An arginine on one strand of serine acetyltransferase from Enterobacterales marked the site bound by this nanobody, its long, charged side chain lying beside a hydrophobic patch. All structures and binding effects described here were computed by a prediction model, and none was measured in a laboratory.

Target sequence: MNRKLNSKFGIDIELGAVIGYGLDIPHHMGIVITKKARIGCNLSLKQNTTVGNKQGLKEDDFIIIGNNVDIGANTCIIGSITIGDNVIIGAMSFVNKSIPANSIYITKKTSEVIPVINHKKWD

Starting nanobody: QVQLQESGGGLVQAGGSLRLSCAVSGSIFNLLLLGWYRQAPGKQREFVASIFSNGYTEYRDSVKGRFTISRDNAKNTVYLQMNSLKPEDTAVYYCNALLSDPDDTNTRKRYWGQGTQVTVSS

With each chain numbered sequentially, rather than by an antibody scheme, that arginine was Arg38 and the patch comprised Phe62 and Ile64. The nanobody's CDR2 loop covered this area. CDR1 lay near target Thr82, while CDR3 reached target Ser80, Asn96 and the acidic pair Asp60 and Asp61.

## Mutant 1: positions 54 and 100

Replacing asparagine 54 with phenylalanine and serine 100 with threonine was predicted to be highly unfavorable for binding. In CDR2, Asn54 had hydrogen-bonded to the backbone of target Arg38 and Ile65, which a phenyl ring cannot do. In CDR3, Ser100 had bonded to the backbone of target Ser80. The mutant could not be placed reliably, leaving its contacts unknown, and the starting design was kept.

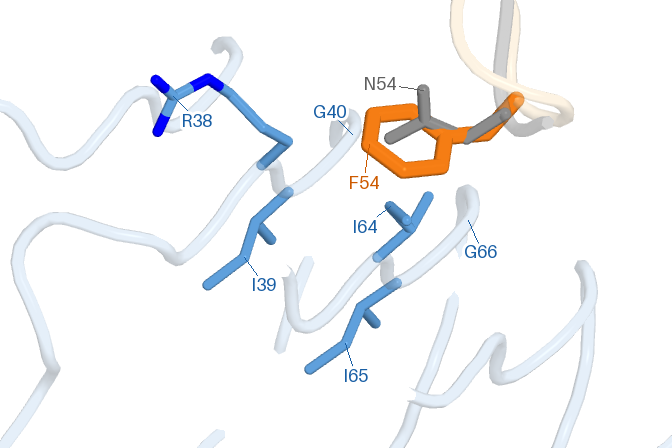
Asparagine 54 (gray) to phenylalanine (orange), overlaid on the earlier pose, with target residues including Arg38, Ile64 and Ile65 in blue. Here and below, any dashes link polar atoms that lie close in one sampled model; the text counts only contacts that most of the models share.

## Mutant 2: positions 29 and 105

Engineered into the starting design, phenylalanine 29 to serine and threonine 105 to glycine tightened predicted binding. In CDR1, Phe29 had rested against target Pro100, whereas Ser29 made no lasting contact. In CDR3, Gly105 gave up threonine's packing on target Ile81 and Asn96 but bonded backbone to backbone with Asn96 as well as Ser80. Glycine's flexibility may have improved that fit, although hydrogen bonds from binder Leu31 to target Thr82 and binder Arg108 to target Ser80 were lost. Both replacements were carried forward.

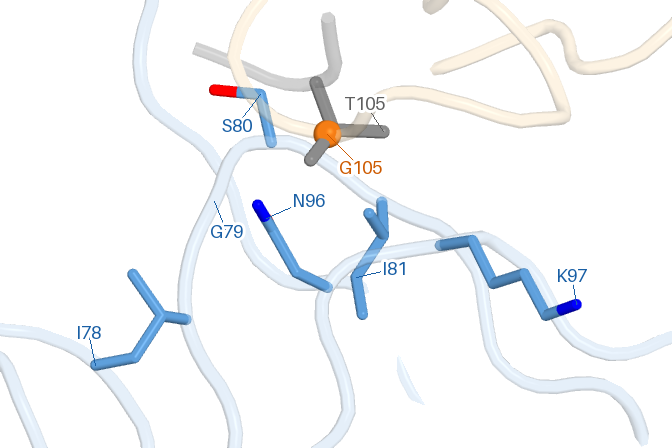
Threonine 105 to glycine, beside target Ser80, Ile81 and Asn96.

## Mutant 3: positions 102 and 110

The mutant combining proline 102 to aspartate with arginine 110 to lysine was modelled as a far weaker binder than the best design so far. Pro102 had only grazed target Lys97 and Ser98, while Arg110 had formed a salt bridge with target Asp60. No dependable pose emerged. Lysine preserved the charge, so its shorter reach or the loss of proline's rigidity in CDR3 may have mattered.

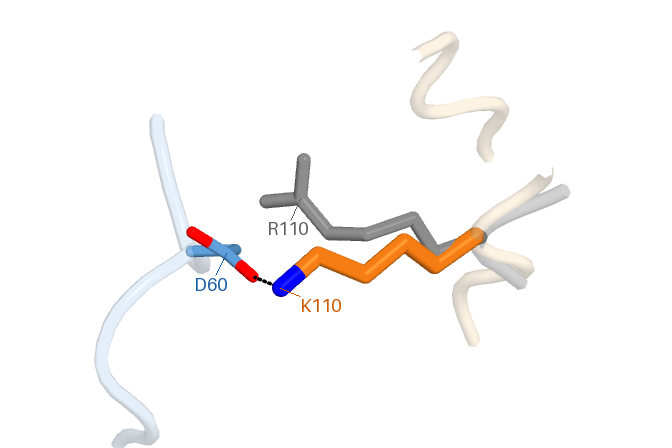
Arginine 110 to lysine, beside target Asp60.

## Mutant 4: positions 102 and 104

Proline 102 to tryptophan with aspartate 104 to leucine was unfavorable for computed binding. The old residues had only brushed the target, and neither new one found a stable partner. Nearby, binder Gly105 lost its backbone bonds to target Ser80 and Asn96, suggesting that the replacements had altered the shape of CDR3. Neither was kept.

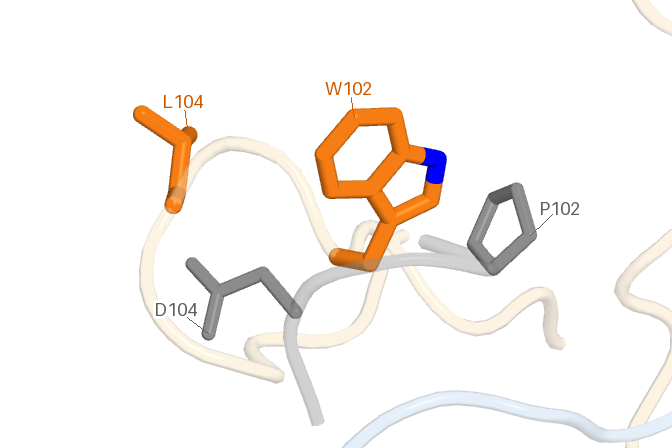
Proline 102 to tryptophan and aspartate 104 to leucine, with the old binder overlaid on the new pose.

## Mutant 5: positions 54 and 105

Introduced into the best design so far, asparagine 54 to aspartate and glycine 105 to asparagine greatly loosened predicted binding. Both original residues had hydrogen-bonded to the target backbone, and the mutant had no trustworthy pose. Aspartate lacks asparagine's hydrogen-bond donor, and a side chain at 105 might hinder the approach to target Ser80 and Asn96. Either could have been responsible.

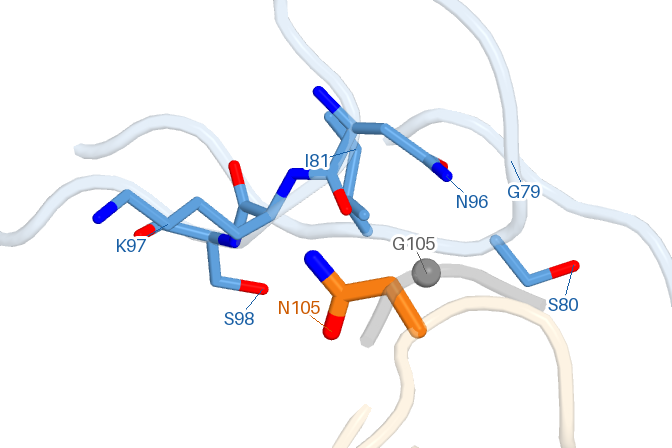
Glycine 105 to asparagine, overlaid on the earlier pose near target Ser80, Ile81 and Asn96.

## Mutant 6: positions 30 and 52

With asparagine 30 to serine and phenylalanine 52 to glutamate, the nanobody was expected to be a much weaker binder. Asn30 had hydrogen-bonded to target Thr82 and Ser98, and Phe52 had lain against target Arg38, Phe62 and Ile64. The new contacts could not be established. Although glutamate might attract the arginine, burying its charge on the hydrophobic patch was plausibly costly.

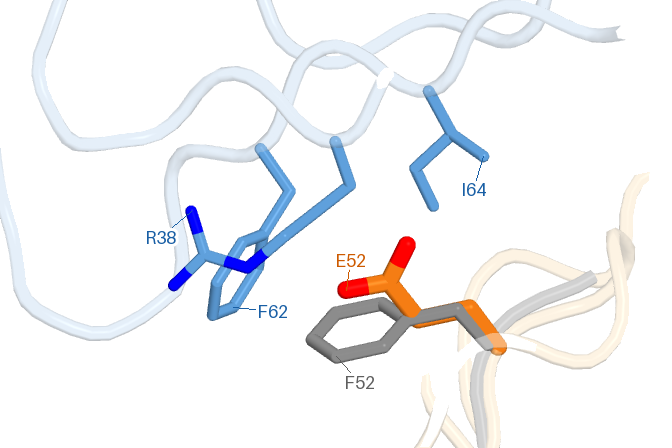
Phenylalanine 52 to glutamate, overlaid on the earlier pose against target Arg38, Phe62 and Ile64.

## Mutant 7: positions 100 and 106

Serine 100 to alanine with asparagine 106 to glycine was strongly unfavorable for modelled binding. Alanine removed the hydroxyl that had bonded to the backbone of target Ser80. Asn106 had scarcely met target Asn96, but another glycine beside Gly105 may have left CDR3 too mobile. Without a reliable pose, both explanations remained tentative.

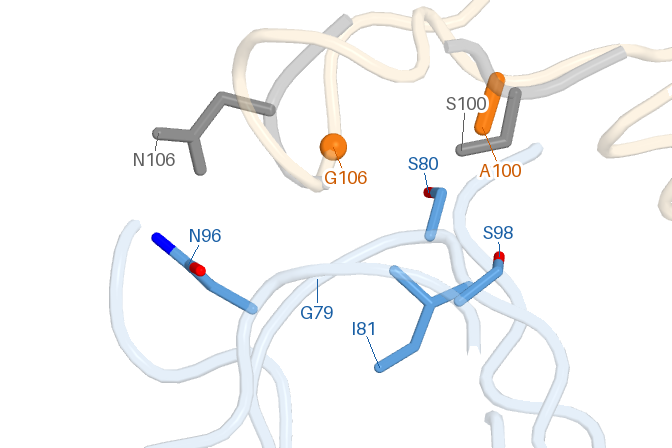
Serine 100 to alanine and asparagine 106 to glycine, near target Ser80 and Asn96.

## Mutant 8: positions 53 and 58

Built into the best design so far, serine 53 to threonine and glutamate 58 to proline sharply weakened predicted binding. Ser53 had lightly touched target Ile64 and Thr82, whereas Glu58 had formed a salt bridge with target Arg38. The mutant's placement was uncertain. Proline offers neither a charge nor a backbone NH, so it may have disturbed the nanobody's local structure as well as removing the bridge.

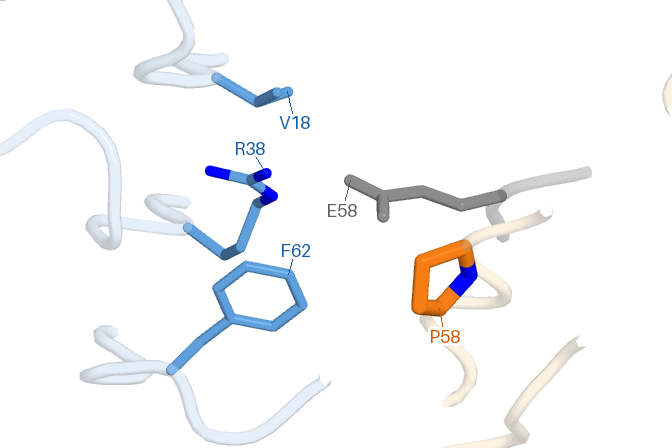
Glutamate 58 to proline, near target Val18, Arg38 and Phe62.

## Mutant 9: positions 102 and 108

Proline 102 to isoleucine and arginine 108 to phenylalanine gave a far weaker binder in the prediction. Arg108 had bonded to the backbone of target Asp60 and paired with the charge of Asp61, roles that phenylalanine cannot fill. No credible pose was found, and the loss of the proline may also have contributed. Mutant 2 remained the best design so far.

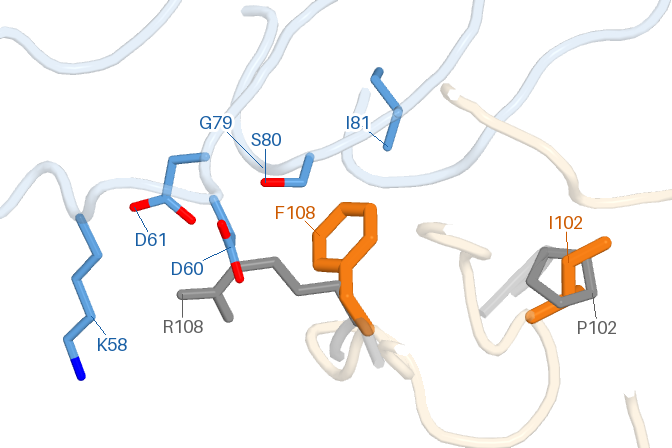
Arginine 108 to phenylalanine and proline 102 to isoleucine, overlaid on the earlier pose with target Lys58, Asp60, Asp61 and Ser80.

## Mutant 10: positions 30 and 108

Asparagine 30 to tyrosine with arginine 108 to lysine was favorable for predicted binding. Tyr30 exchanged hydrogen bonds to target Thr82 and Ser98 for packing against Ser98. Arg108 had bridged to target Asp61 while sitting close to the like charge of target Lys58. Lys108 avoided that encounter, formed salt bridges with both Asp60 and Asp61, and rested against Ser80. Better charge pairing was a plausible cause, though the tyrosine's share was unknown. Both replacements were retained.

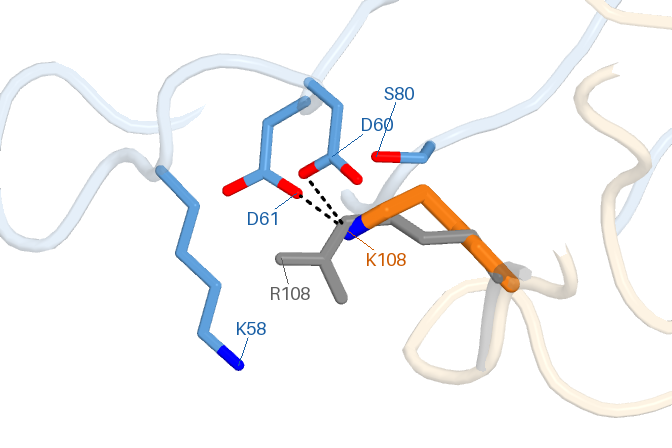
Arginine 108 to lysine, among target Lys58, Asp60, Asp61 and Ser80.

## Mutant 11: positions 31 and 100

Added to the best design so far, leucine 31 to alanine and serine 100 to threonine loosened computed binding. Position 31 still only skimmed target Thr82, and Thr100 kept the bond to target Ser80. Despite some gains elsewhere, binder Tyr56 lost its hydrogen bonds to the backbone of target Gly20 and Ile39, along with its packing on Ile39. This suggested a shift in how the nanobody sat, and the mutant was dropped.

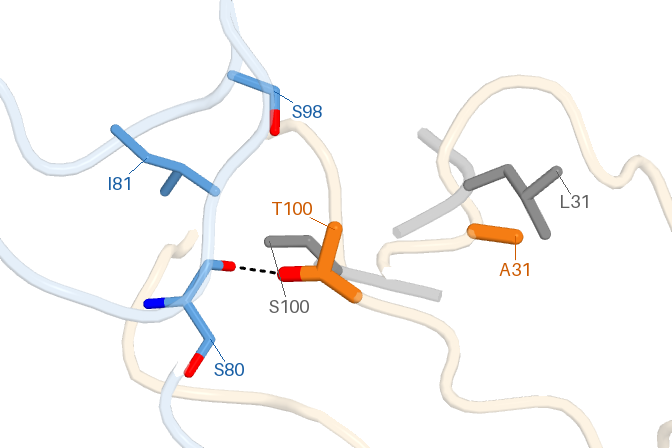
Serine 100 to threonine and leucine 31 to alanine, with target Ser80, Ile81 and Ser98.

## Mutant 12: positions 31 and 104

The mutant carrying leucine 31 to serine and aspartate 104 to threonine was predicted to be a much weaker binder. Before and after, these positions made only glancing contact with target Thr82 and Asn96, respectively. Binder Tyr56 stopped packing against target Arg38, while binder Lys108 gained packing with Asp61. These modest changes did not explain so large a decline.

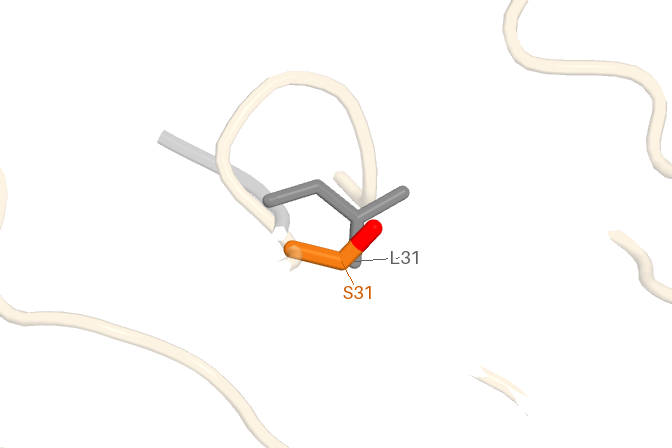
Leucine 31 to serine, with no target residue near enough to be drawn.

## Mutant 13: positions 56 and 110

Tyrosine 56 to methionine with arginine 110 to histidine was favorable for modelled binding. Met56 kept the packing against target Val18, Arg38 and Ile39 without tyrosine's hydrogen bonds, so a flexible hydrophobic side chain apparently sufficed. His110 made a hydrogen bond to target Asp60 in place of the salt bridge, and binder Lys108 gained packing with Asp61. Neither replacement could be credited alone, and both were carried forward.

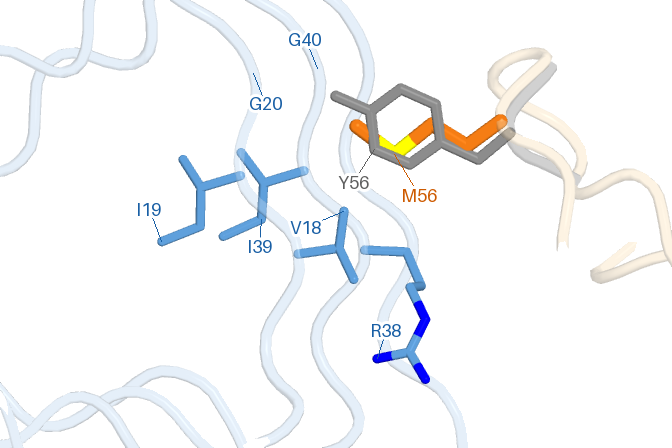
Tyrosine 56 to methionine, beside target Val18, Gly20, Arg38 and Ile39.

## Mutant 14: positions 106 and 108

Engineered into the best design so far, asparagine 106 to serine and lysine 108 to arginine greatly reduced predicted affinity. Ser106 lost asparagine's hydrogen bond to target Asn96. Arg108 still bridged to target Asp60 and Asp61, but lost packing on Asp61 and Ser80 and again approached Lys58. The result fitted a preference for lysine, as in mutant 10, without isolating it.

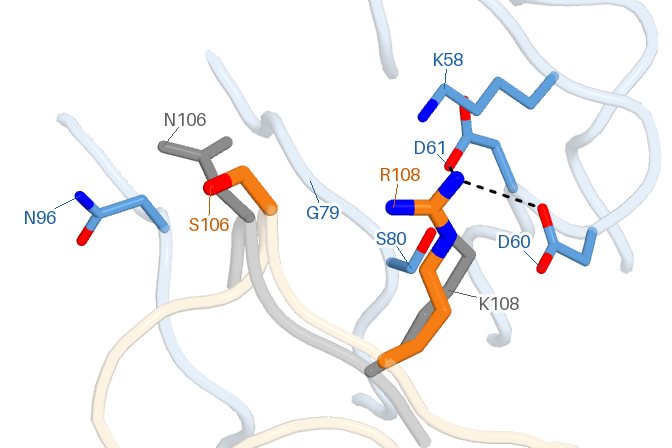
Lysine 108 to arginine and asparagine 106 to serine, with target Lys58, Asp60, Asp61 and Asn96.

## Mutant 15: positions 30 and 53

Tyrosine 30 to histidine and serine 53 to arginine produced a binder computed to be far weaker. His30 retained little of tyrosine's contact with target Ser98. Arg53 leaned against target Thr82 but lost serine's hydrogen bond to it, hinting that a small hydroxyl side chain suited this spot better. Neither replacement was adopted.

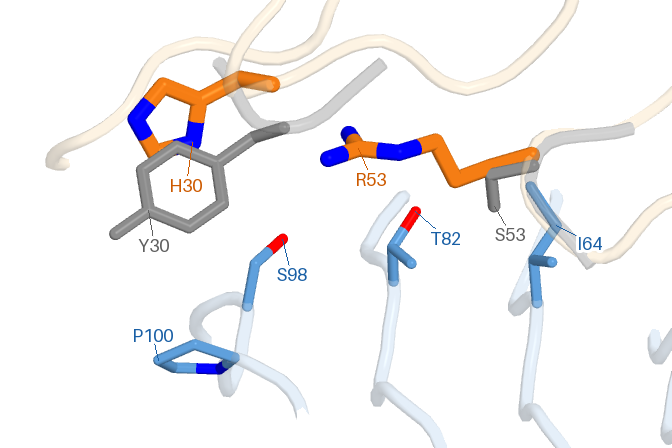
Serine 53 to arginine and tyrosine 30 to histidine, near target Ile64, Thr82 and Ser98.

## Mutant 16: positions 32 and 108

Leucine 32 to methionine with lysine 108 to serine was very unfavorable for predicted binding. Met32 reached target Phe62 and Ile64 but left Ile81, and binder Ser53 lost its bond to target Thr82. Short, neutral Ser108 hardly reached target Asp60 and Asp61. The missing salt bridges probably mattered, although methionine may have added to the loss.

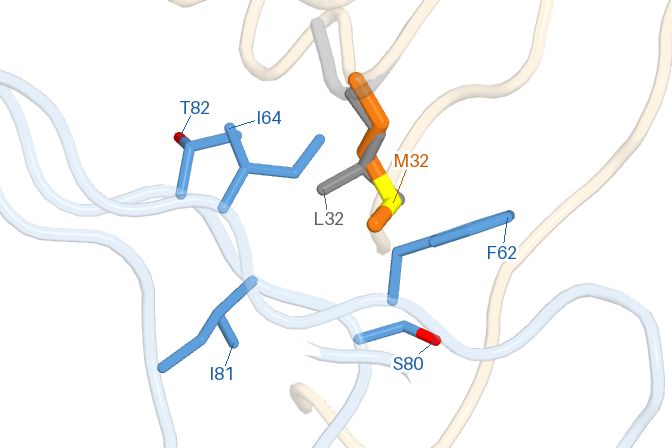
Leucine 32 to methionine, among target Phe62, Ile64, Ser80, Ile81 and Thr82.

## What the predictions favored

Mutant 13 was the best design overall and was predicted to bind far better than the start, with moderate confidence in its interface. It had acquired Ser29, Tyr30, Met56, Gly105, Lys108 and His110.

Final nanobody: QVQLQESGGGLVQAGGSLRLSCAVSGSISYLLLLGWYRQAPGKQREFVASIFSNGMTEYRDSVKGRFTISRDNAKNTVYLQMNSLKPEDTAVYYCNALLSDPDDGNTKKHYWGQGTQVTVSS

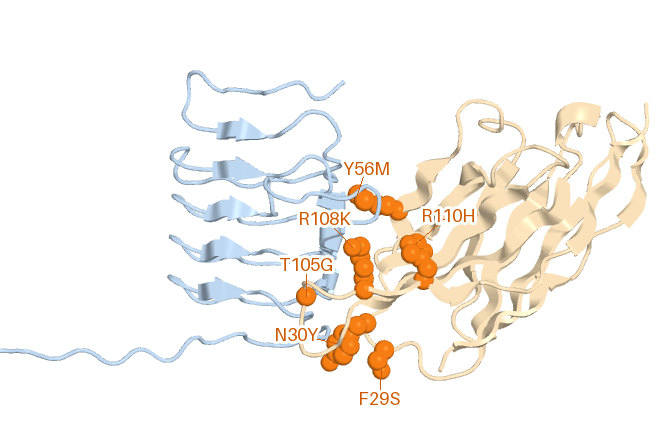
The final complex, with the target in pale blue, the binder in pale orange and side chains differing from the start as orange spheres.

Because replacements came in pairs, the preference at each position was an inference. Around target Arg38, Phe62 and Ile64, the predictions favored hydrophobic packing from binder Leu33, Phe52 and Met56, with Glu58 answering the arginine's charge and the amide of Asn54 bonding to the target backbone. Along target Ser80 to Thr82, they favored binder Leu32 for packing and small serines at 53 and 100 for hydrogen bonds. The target loop holding Asn96 and Ser98 suited the backbone of binder Gly105, the amide of Asn106 and the ring of Tyr30. Target Asp60 and Asp61 were best met by lysine at 108, supported by a hydrogen bond from His110.

The predictions went against mutants that put a charge at 52, removed the acid at 58, altered the hydrogen-bonding side chains at 53, 54 or 100, or gave up lysine at 108. They also favored leaving binder Leu31 and Pro102 in place: although these residues made little contact with the target, every mutant that replaced either one fared worse.